Side-chain changes in a nanobody designed against the ribonuclease P protein

The target is the protein component of ribonuclease P, the enzyme that trims the 5′ end of precursor tRNA, from an unclassified Bacteroidota bacterium. The binding site spans one face of a helix, the strands beside it and nearby loops.

Target sequence: MDTDTKTPSGNKLPKLQRLHGKKAVSMLFSSGTSFFQYPFKIVTSSPTEPTKVPLRFMVSISKRNFKNATDRNRIKRQVREAWRTQKQPLDEVLIKQQKNLDVAFIFTSKNILPSSEINNKIKRVIERLKQDHEVHHTTSG

Starting nanobody sequence: DVQLQASGGGSVQAGGSLRLSCVASQNINLEIMTGWYRQVPGSQRERVALIALGIITYAGSVEGRFTISRDNAKNSIYLQMNNLKPEDSAVYYCRALDFPDYWGQGTQVTVSS

Structure prediction before any mutation:
């Protein structure tokens, strides 16, 4: 499975915001929760140990579905750019809650999709994650 | 309907070995995440070994003794367990994440001292 650990520096996602390393990936998949938002399966967890940034991200593309590394890198760039440009409101929610989140996007489509579709679907994921992590107040407060 | 069938459990004396197998009834994508978990009565199910996005990890208590592997062509996941200890006794469950998440029904491993 091709992962974020090989991301070229040109896509501008800082290294601290990239999820990598055996322990972090294992914890994410071992104890994380998942949901589906076509074309992505999303797995998330709140790491138990403090991280330097509120939100770490990875994207994975199946070598079974995409044998050409150029195609996999193209999809990774689409997803990273969509994430980078849209994640800030989620960062803000997590900072206010003093929480950290690890997120993996697993691309499940057998076809490369237009960037506009990727952008729209990642927007929906971000809104779902914001709702999951926002404090909801009842009126008695 | 995809089902995971776990097998290969049994009774063994401490220091012995067992090999667990888990076979999917249909082709599924094992590349995302496959793993083995175990549970003793009264405890939460715990991760034993995981292949997640090609990265292999183990619980500390089994590292160096257990080896997870998979054979995508045979739709199979394996756990080789060496130098077994009584604390390894549990029901072992295989897992594959392909959407939905699939779990085997479990296979009992009993290690006597």
């Amino acid at each position: 499975m091709d992962t974020d650990t090989k991301t070229p520096s040109g896509n501008k996602l800082p290294k601290l915001q990239r999820l990598h390393g055996k322990k972090a990936v294992s914890m994410l998949f071992s104890s994380g929760t998942s949901f589906f938002q076509y074309p992505f399966k999303i797995v998330t967890s709140s790491p138990t140990e403090p991280t330097k940034v509120p939100l770490r991200f990875m994207v994975s593309i199946s070598k079974r579905n995409f044998k050409n590394a150029t195609d996999r890198n193209r999809i990774k760039r689409q997803v990273r750019e969509a994430w980078r440009t849209q994640k800030q409101p989620l960062d803000e929610v997590l900072i206010k809650q003093q929480k950290n989140l690890d997120v993996a996007f697993i691309f499940t489509s057998k076809n490369i999709l237009p960037s506009s579709e990727i952008n729209n679907k990642i927007k929906r994921v971000i809104e779902r994650l914001k709702q999951d992590h926002e404090v909801h107040h009842t009126t008695s407060g | 309907d995809v089902q995971l069938q776990a097998s290969g459990g049994g009774s063994v004396q401490a220091g012995g070995s067992l090999r667990l197998s888990c076979v999917a009834s249909q082709n599924i994508n094992l590349e995302i995440m496959t793993g083995w978990y175990r549970q003793v009565p009264g405890s939460q199910r715990e991760r034993v070994a995981l292949i997640a996005l090609g990265i292999i990890t183990y619980a500390g208590s089994v590292e160096g003794r257990f080896t997870i592997s998979r054979d995508n062509a045979k739709n199979s996941i394996y756990l080789q367990m060496n130098n077994l200890k009584p604390e390894d006794s549990a029901v072992y469950y295989c897992r594959a994440l392909d959407f939905p998440d699939y779990w085997g029904q479990g296979t009992q491993v009993t290690v006597s001292s």

Residues are numbered sequentially along each chain, not by an antibody scheme. All structures and binding outcomes here come from computational prediction, and none has been measured.

In the starting model, binder residues I32, M33, L50, A52, L53 and L97 gather around target F29 on the helix. Binder I55 and T57 lie against target K22, while binder F99 reaches target K41 on a strand. Each mutant is made from and compared with the incumbent, meaning the best design so far.

Mutant 1. What follows from changing F to L at position 99, in the binder's CDR3? Result: Predicted binding is about the same, and the starting design remains the incumbent. The phenylalanine rests against target K41, and the leucine keeps that contact while also reaching target F36. An aromatic ring therefore seems dispensable here, although the added contact brings no evident gain.

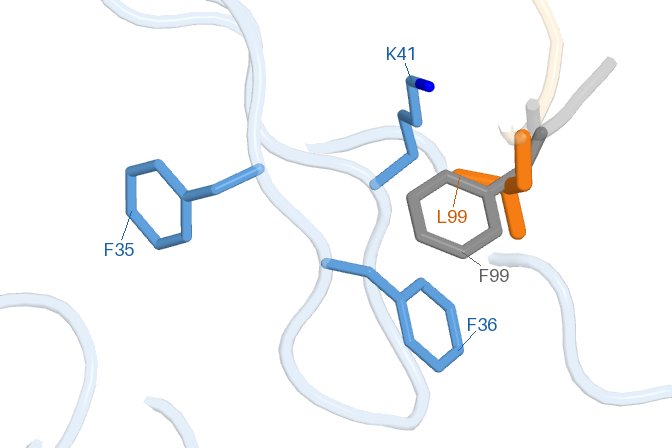
F to L at binder position 99 beside target F35, F36 and K41, with the old side chain gray, the new one orange and target residues blue. Only one of the repeated predictions is pictured each time, with dashes for its possible hydrogen bonds; a bond that most other predictions lack is treated as absent in the text.

Mutant 2. How does the design respond to P to G at position 100, also in CDR3? Result: It is predicted to bind better, and this mutant becomes the incumbent. The proline has no steady contact with the target, and the glycine only grazes target K41. Next door, however, binder F99 trades its packing against K41 for a backbone hydrogen bond to it. Removing the rigid proline ring plausibly frees the loop to make that bond.

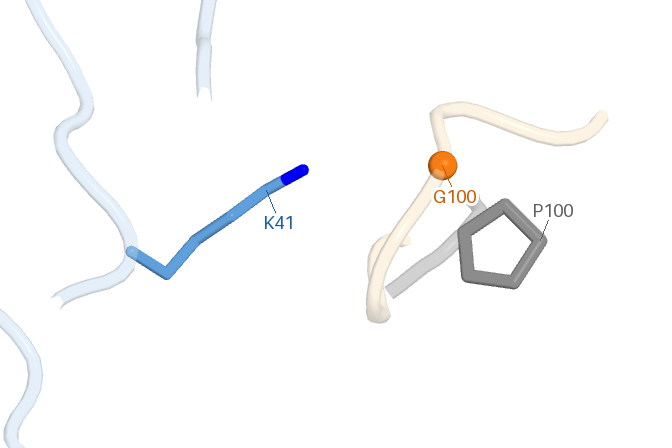
P to G at binder position 100, with target K41.

Mutant 3. What is the effect of L to G at position 97, in CDR3? Result: The change is computed to be strongly unfavorable, so L97 stays. The leucine lies against both target F29 and K41, bridging helix and strand. With glycine, the binder cannot be placed reliably on the target. Losing that nonpolar bridge is a likely cause, perhaps along with a looser loop.

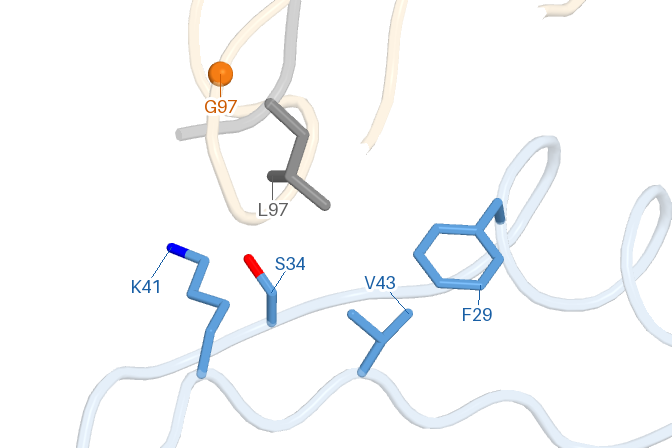
L to G at binder position 97, with the mutant overlaid on the earlier design's pose beside target F29, S34, K41 and V43.

Mutant 4. How does I to V at position 32, in CDR1, compare with the incumbent? Result: The mutant is predicted to bind worse and is set aside. Both side chains touch target I106 on a strand, so the contacts alone do not explain the difference. Valine is one carbon smaller and may fill the space less snugly.

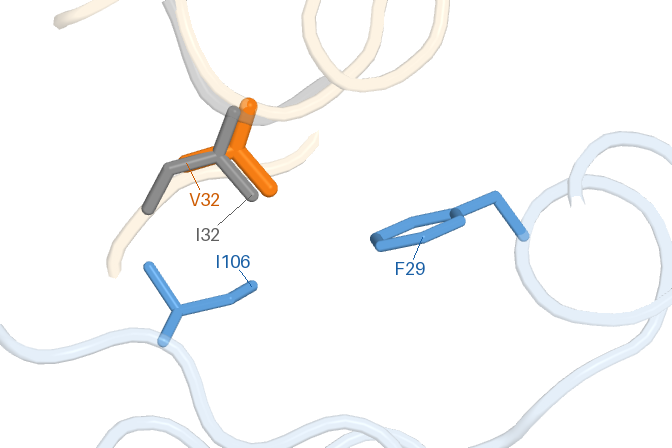
I to V at binder position 32, with target F29 and I106.

Mutant 5. What happens with F to R at position 99, in CDR3? Result: This change is computed to be favorable, and R99 joins G100 in the incumbent. Like the phenylalanine, the arginine leans on target F36 and keeps the backbone hydrogen bond to target K41, so no new contact accounts for the gain. One possibility is that its long stem supplies the packing while its charged tip is more comfortable in water than a phenyl ring.

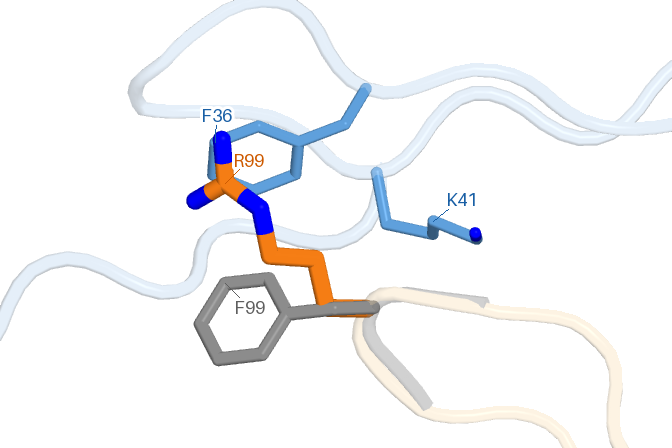
F to R at binder position 99, with target F36 and K41.

Mutant 6. What does I to Y at position 32 do in CDR1? Result: The design is predicted to bind far worse, and I32 is retained. The isoleucine sits against target I106, whereas the tyrosine mutant yields no dependable model of the complex. A large ring with a polar hydroxyl may not fit there. Together with the valine result, this suggests a nonpolar space closely matched to isoleucine.

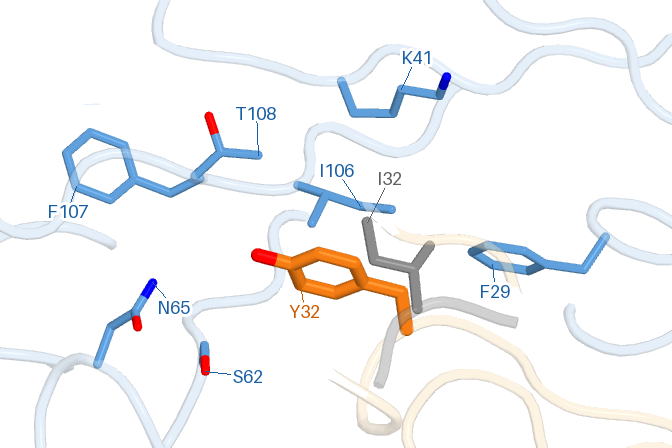
I to Y at binder position 32, with target residues including F29, K41, S62 and I106.

Mutant 7. How does the binder fare with I to E at position 55, in CDR2? Result: The change is computed to be roughly neutral and is not carried forward. The isoleucine contacts target K22 and V25 on the helix, while the glutamate merely brushes K22 and forms no salt bridge. The original packing may contribute little, or a loose attraction between opposite charges may offset its loss.

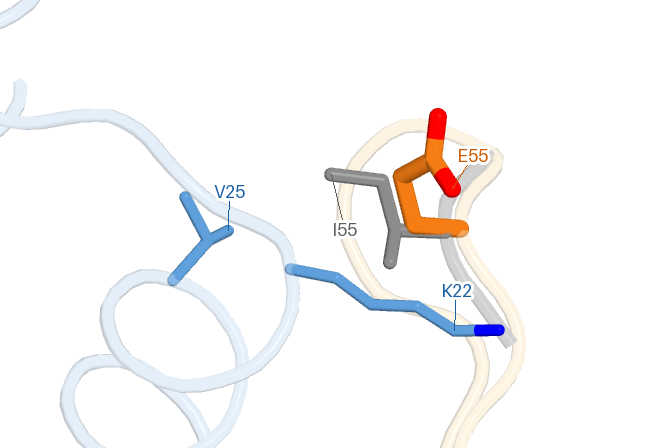
I to E at binder position 55, with target K22 and V25.

Mutant 8. What comes of R to G at position 99, in CDR3? Result: Far worse binding is predicted, and the incumbent keeps R99. The arginine provides packing against target F36 and a backbone hydrogen bond to target K41, but with glycine the binder's placement becomes uncertain. Although glycine could in principle make the same bond, it has no side chain to lay on F36, and beside binder G100 it may leave the loop too mobile.

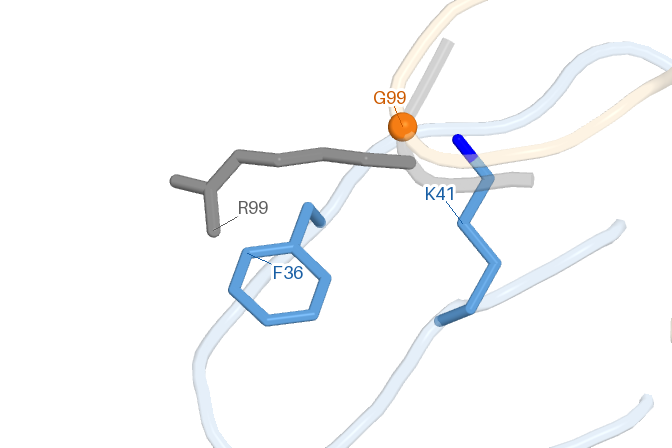
R to G at binder position 99, with target F36 and K41.

Mutant 9. What is the outcome of R to K at position 95, in CDR3? Result: It is computed to be highly unfavorable, so R95 remains. The arginine hydrogen-bonds to the backbone of target F29 and S30, at the end of the helix, whereas the lysine finds no lasting partner. Binder L50 also loses contact with S30, and a new bond from binder E31 to the backbone of target R64 does not compensate. Since both residues are positive, what probably matters is arginine's reach and its forked set of hydrogen bond donors.

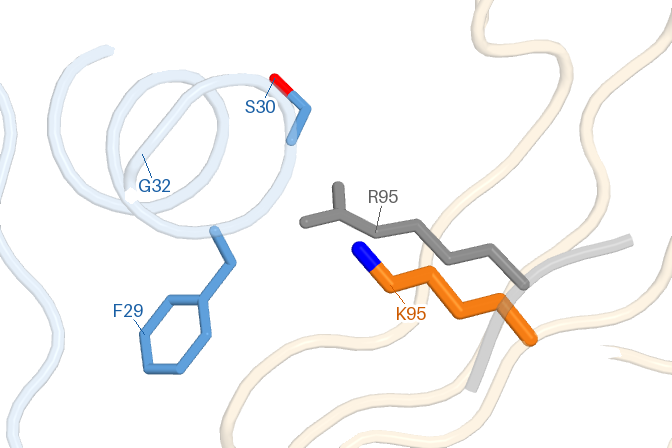
R to K at binder position 95, with target F29, S30 and G32.

Mutant 10. Where does T to D at position 57, in CDR2, leave the design? Result: The mutant is predicted to bind better and takes over as the incumbent. The threonine touches target K22 and S26 and hydrogen-bonds to S26. The aspartate preserves all of this and adds a salt bridge with K22, though binder L53 loses contact with target M58. The gain likely comes from a short acidic side chain that pairs with the lysine while still accepting a bond from the serine.

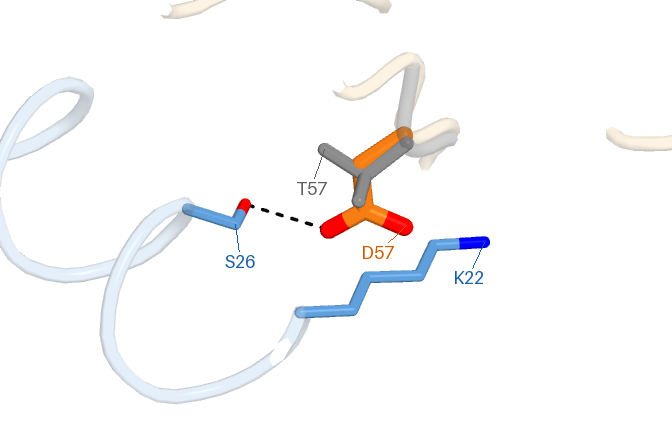
T to D at binder position 57, with target K22 and S26.

Mutant 11. How does L to F at position 50, in CDR2, affect the design? Result: The change is computed to be very unfavorable and is dropped. The leucine rests on target S30, while the phenylalanine lies on target S26 instead. Binder Y37 and R95 lose their hydrogen bonds to the S30 backbone, and binder D57 no longer packs against S26. Binder R47 gains a bond to S26 and binder L53 regains target M58, but the bulky ring appears to disturb more than it adds.

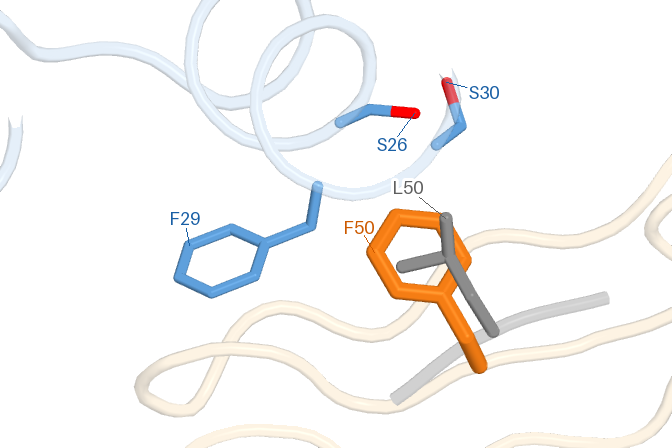
L to F at binder position 50, with target S26, F29 and S30.

Mutant 12. What about L to G at position 50? Result: This mutant is predicted to bind much worse, so L50 stays. The leucine's contact with target S30 gives way to a faint touch on target F29, and the binder shifts. Binder Y37 moves its hydrogen bond from the backbone of S30 to that of F29, binder R47 meets F29, and binder A52 meets target L28. Meanwhile binder L53 leaves F29 and binder I55 leaves target K22. Both changes at this position suggest that leucine is a spacer keeping the binder aligned on the helix.

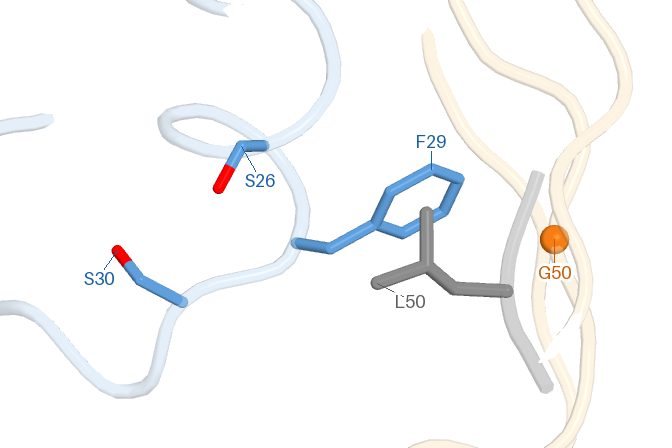
L to G at binder position 50, with target S26, F29 and S30.

Mutant 13. What follows from L to V at position 97, in CDR3? Result: Binding is predicted to be far worse, and the incumbent stands. Where the leucine spans target F29 and K41, the valine mutant has no trustworthy docked arrangement. Valine is nonpolar too, but it is shorter and branches closer to the backbone. Read alongside the glycine result, this implies that the position needs leucine's reach as well as its oily character.

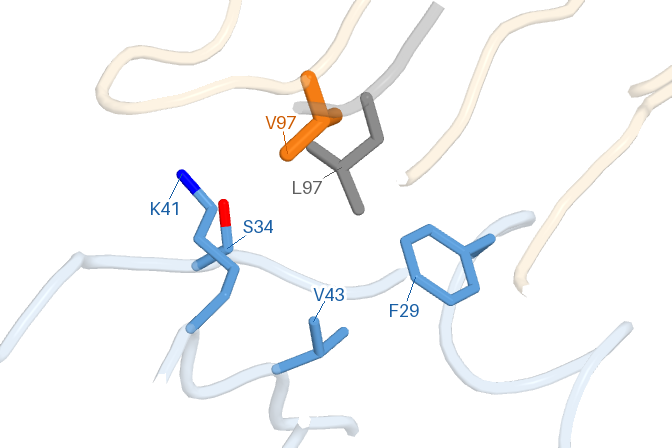
L to V at binder position 97, with target F29, S34, K41 and V43.

Mutant 14. How does R to Y at position 99, in CDR3, turn out? Result: The change is computed to be unfavorable, and R99 is kept. The tyrosine retains the contact with target F36 and the backbone hydrogen bond to target K41, and it also reaches target T108. These contacts do not explain the decline. Arginine now outranks both aromatic residues tried here, perhaps because a flexible, charged side chain better suits this spot.

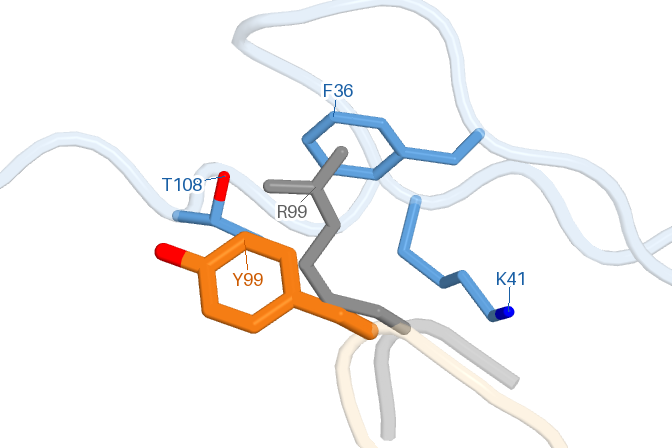
R to Y at binder position 99, with target F36, K41 and T108.

Mutant 15. What is the effect of L to A at position 53, in CDR2? Result: The mutant is predicted to bind worse and is not adopted. The leucine touches target F29 and S60, but the alanine reaches only F29. Binder L50 loses target S30, and binder D98 loses its backbone hydrogen bond to target K41. New hydrogen bonds link binder I28, N29 and E31 to target R64, S62 and K63, respectively. These bonds to a loop apparently cannot replace what is lost on the helix and strands.

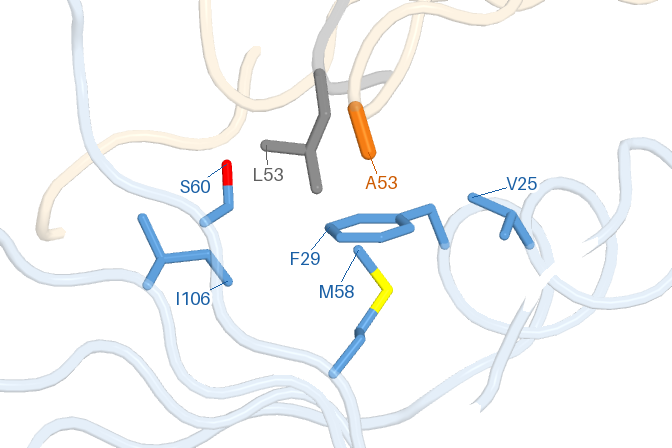
L to A at binder position 53, with target V25, F29, M58, S60 and I106.

Mutant 16. What happens with I to V at position 56, in CDR2? Result: Predicted binding is essentially unchanged, and the incumbent keeps I56. Both residues hydrogen-bond to target K22 through their backbone. That interaction does not use the side chain, which probably explains why trimming it matters so little.

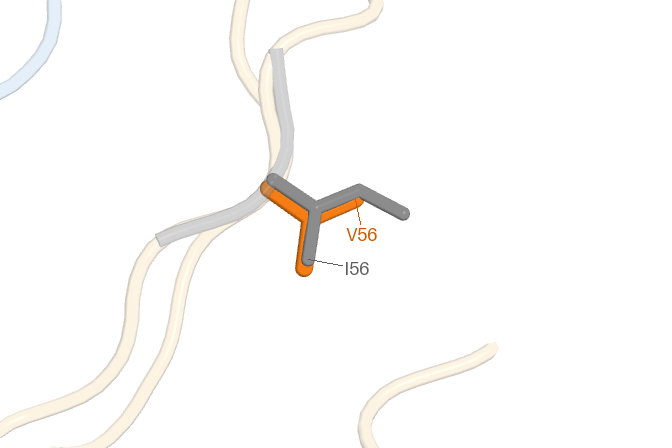
I to V at binder position 56, with no target residue near enough to be drawn.

The best design overall is mutant 10, which carries T to D at position 57, F to R at position 99 and P to G at position 100. It is predicted to bind far better than the starting design, with moderate confidence in the modelled interface.

Final nanobody sequence: DVQLQASGGGSVQAGGSLRLSCVASQNINLEIMTGWYRQVPGSQRERVALIALGIIDYAGSVEGRFTISRDNAKNSIYLQMNNLKPEDSAVYYCRALDRGDYWGQGTQVTVSS

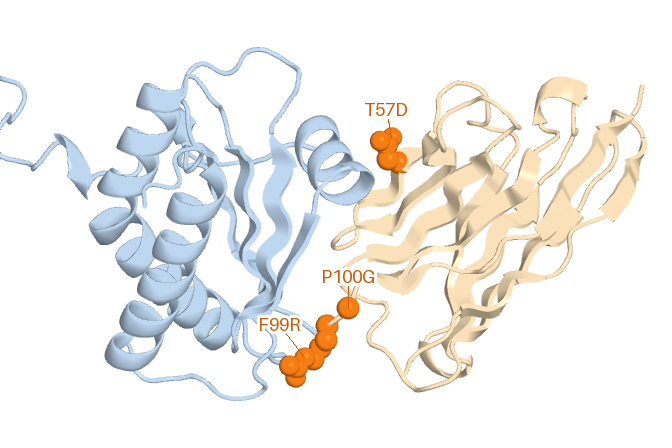
The whole final complex, with the target pale blue, the binder pale orange and the side chains that differ from the start as orange spheres.

Against this target, the predictions favor closely fitted aliphatic side chains at the center of the interface. The binder does best with leucine at 97 across target F29 and K41, leucine at 50 on target S30, leucine at 53 between target F29 and S60, and isoleucine at 32 on target I106. Around these, the predictions favor specific polar partners: arginine at 95, which with binder Y37 bonds to the backbone at the helix end, and aspartate at 57 for target K22 and S26. In CDR3, they prefer arginine at 99 against target F36, with glycine at 100 apparently allowing a backbone bond to target K41.

The changes to avoid, as computed, are shortening binder residue 53 or 97, shrinking or enlarging 32 or 50, substituting lysine at 95, and placing glycine or tyrosine at 99. Positions 55 and 56 each tolerate the one change tried, with no predicted gain.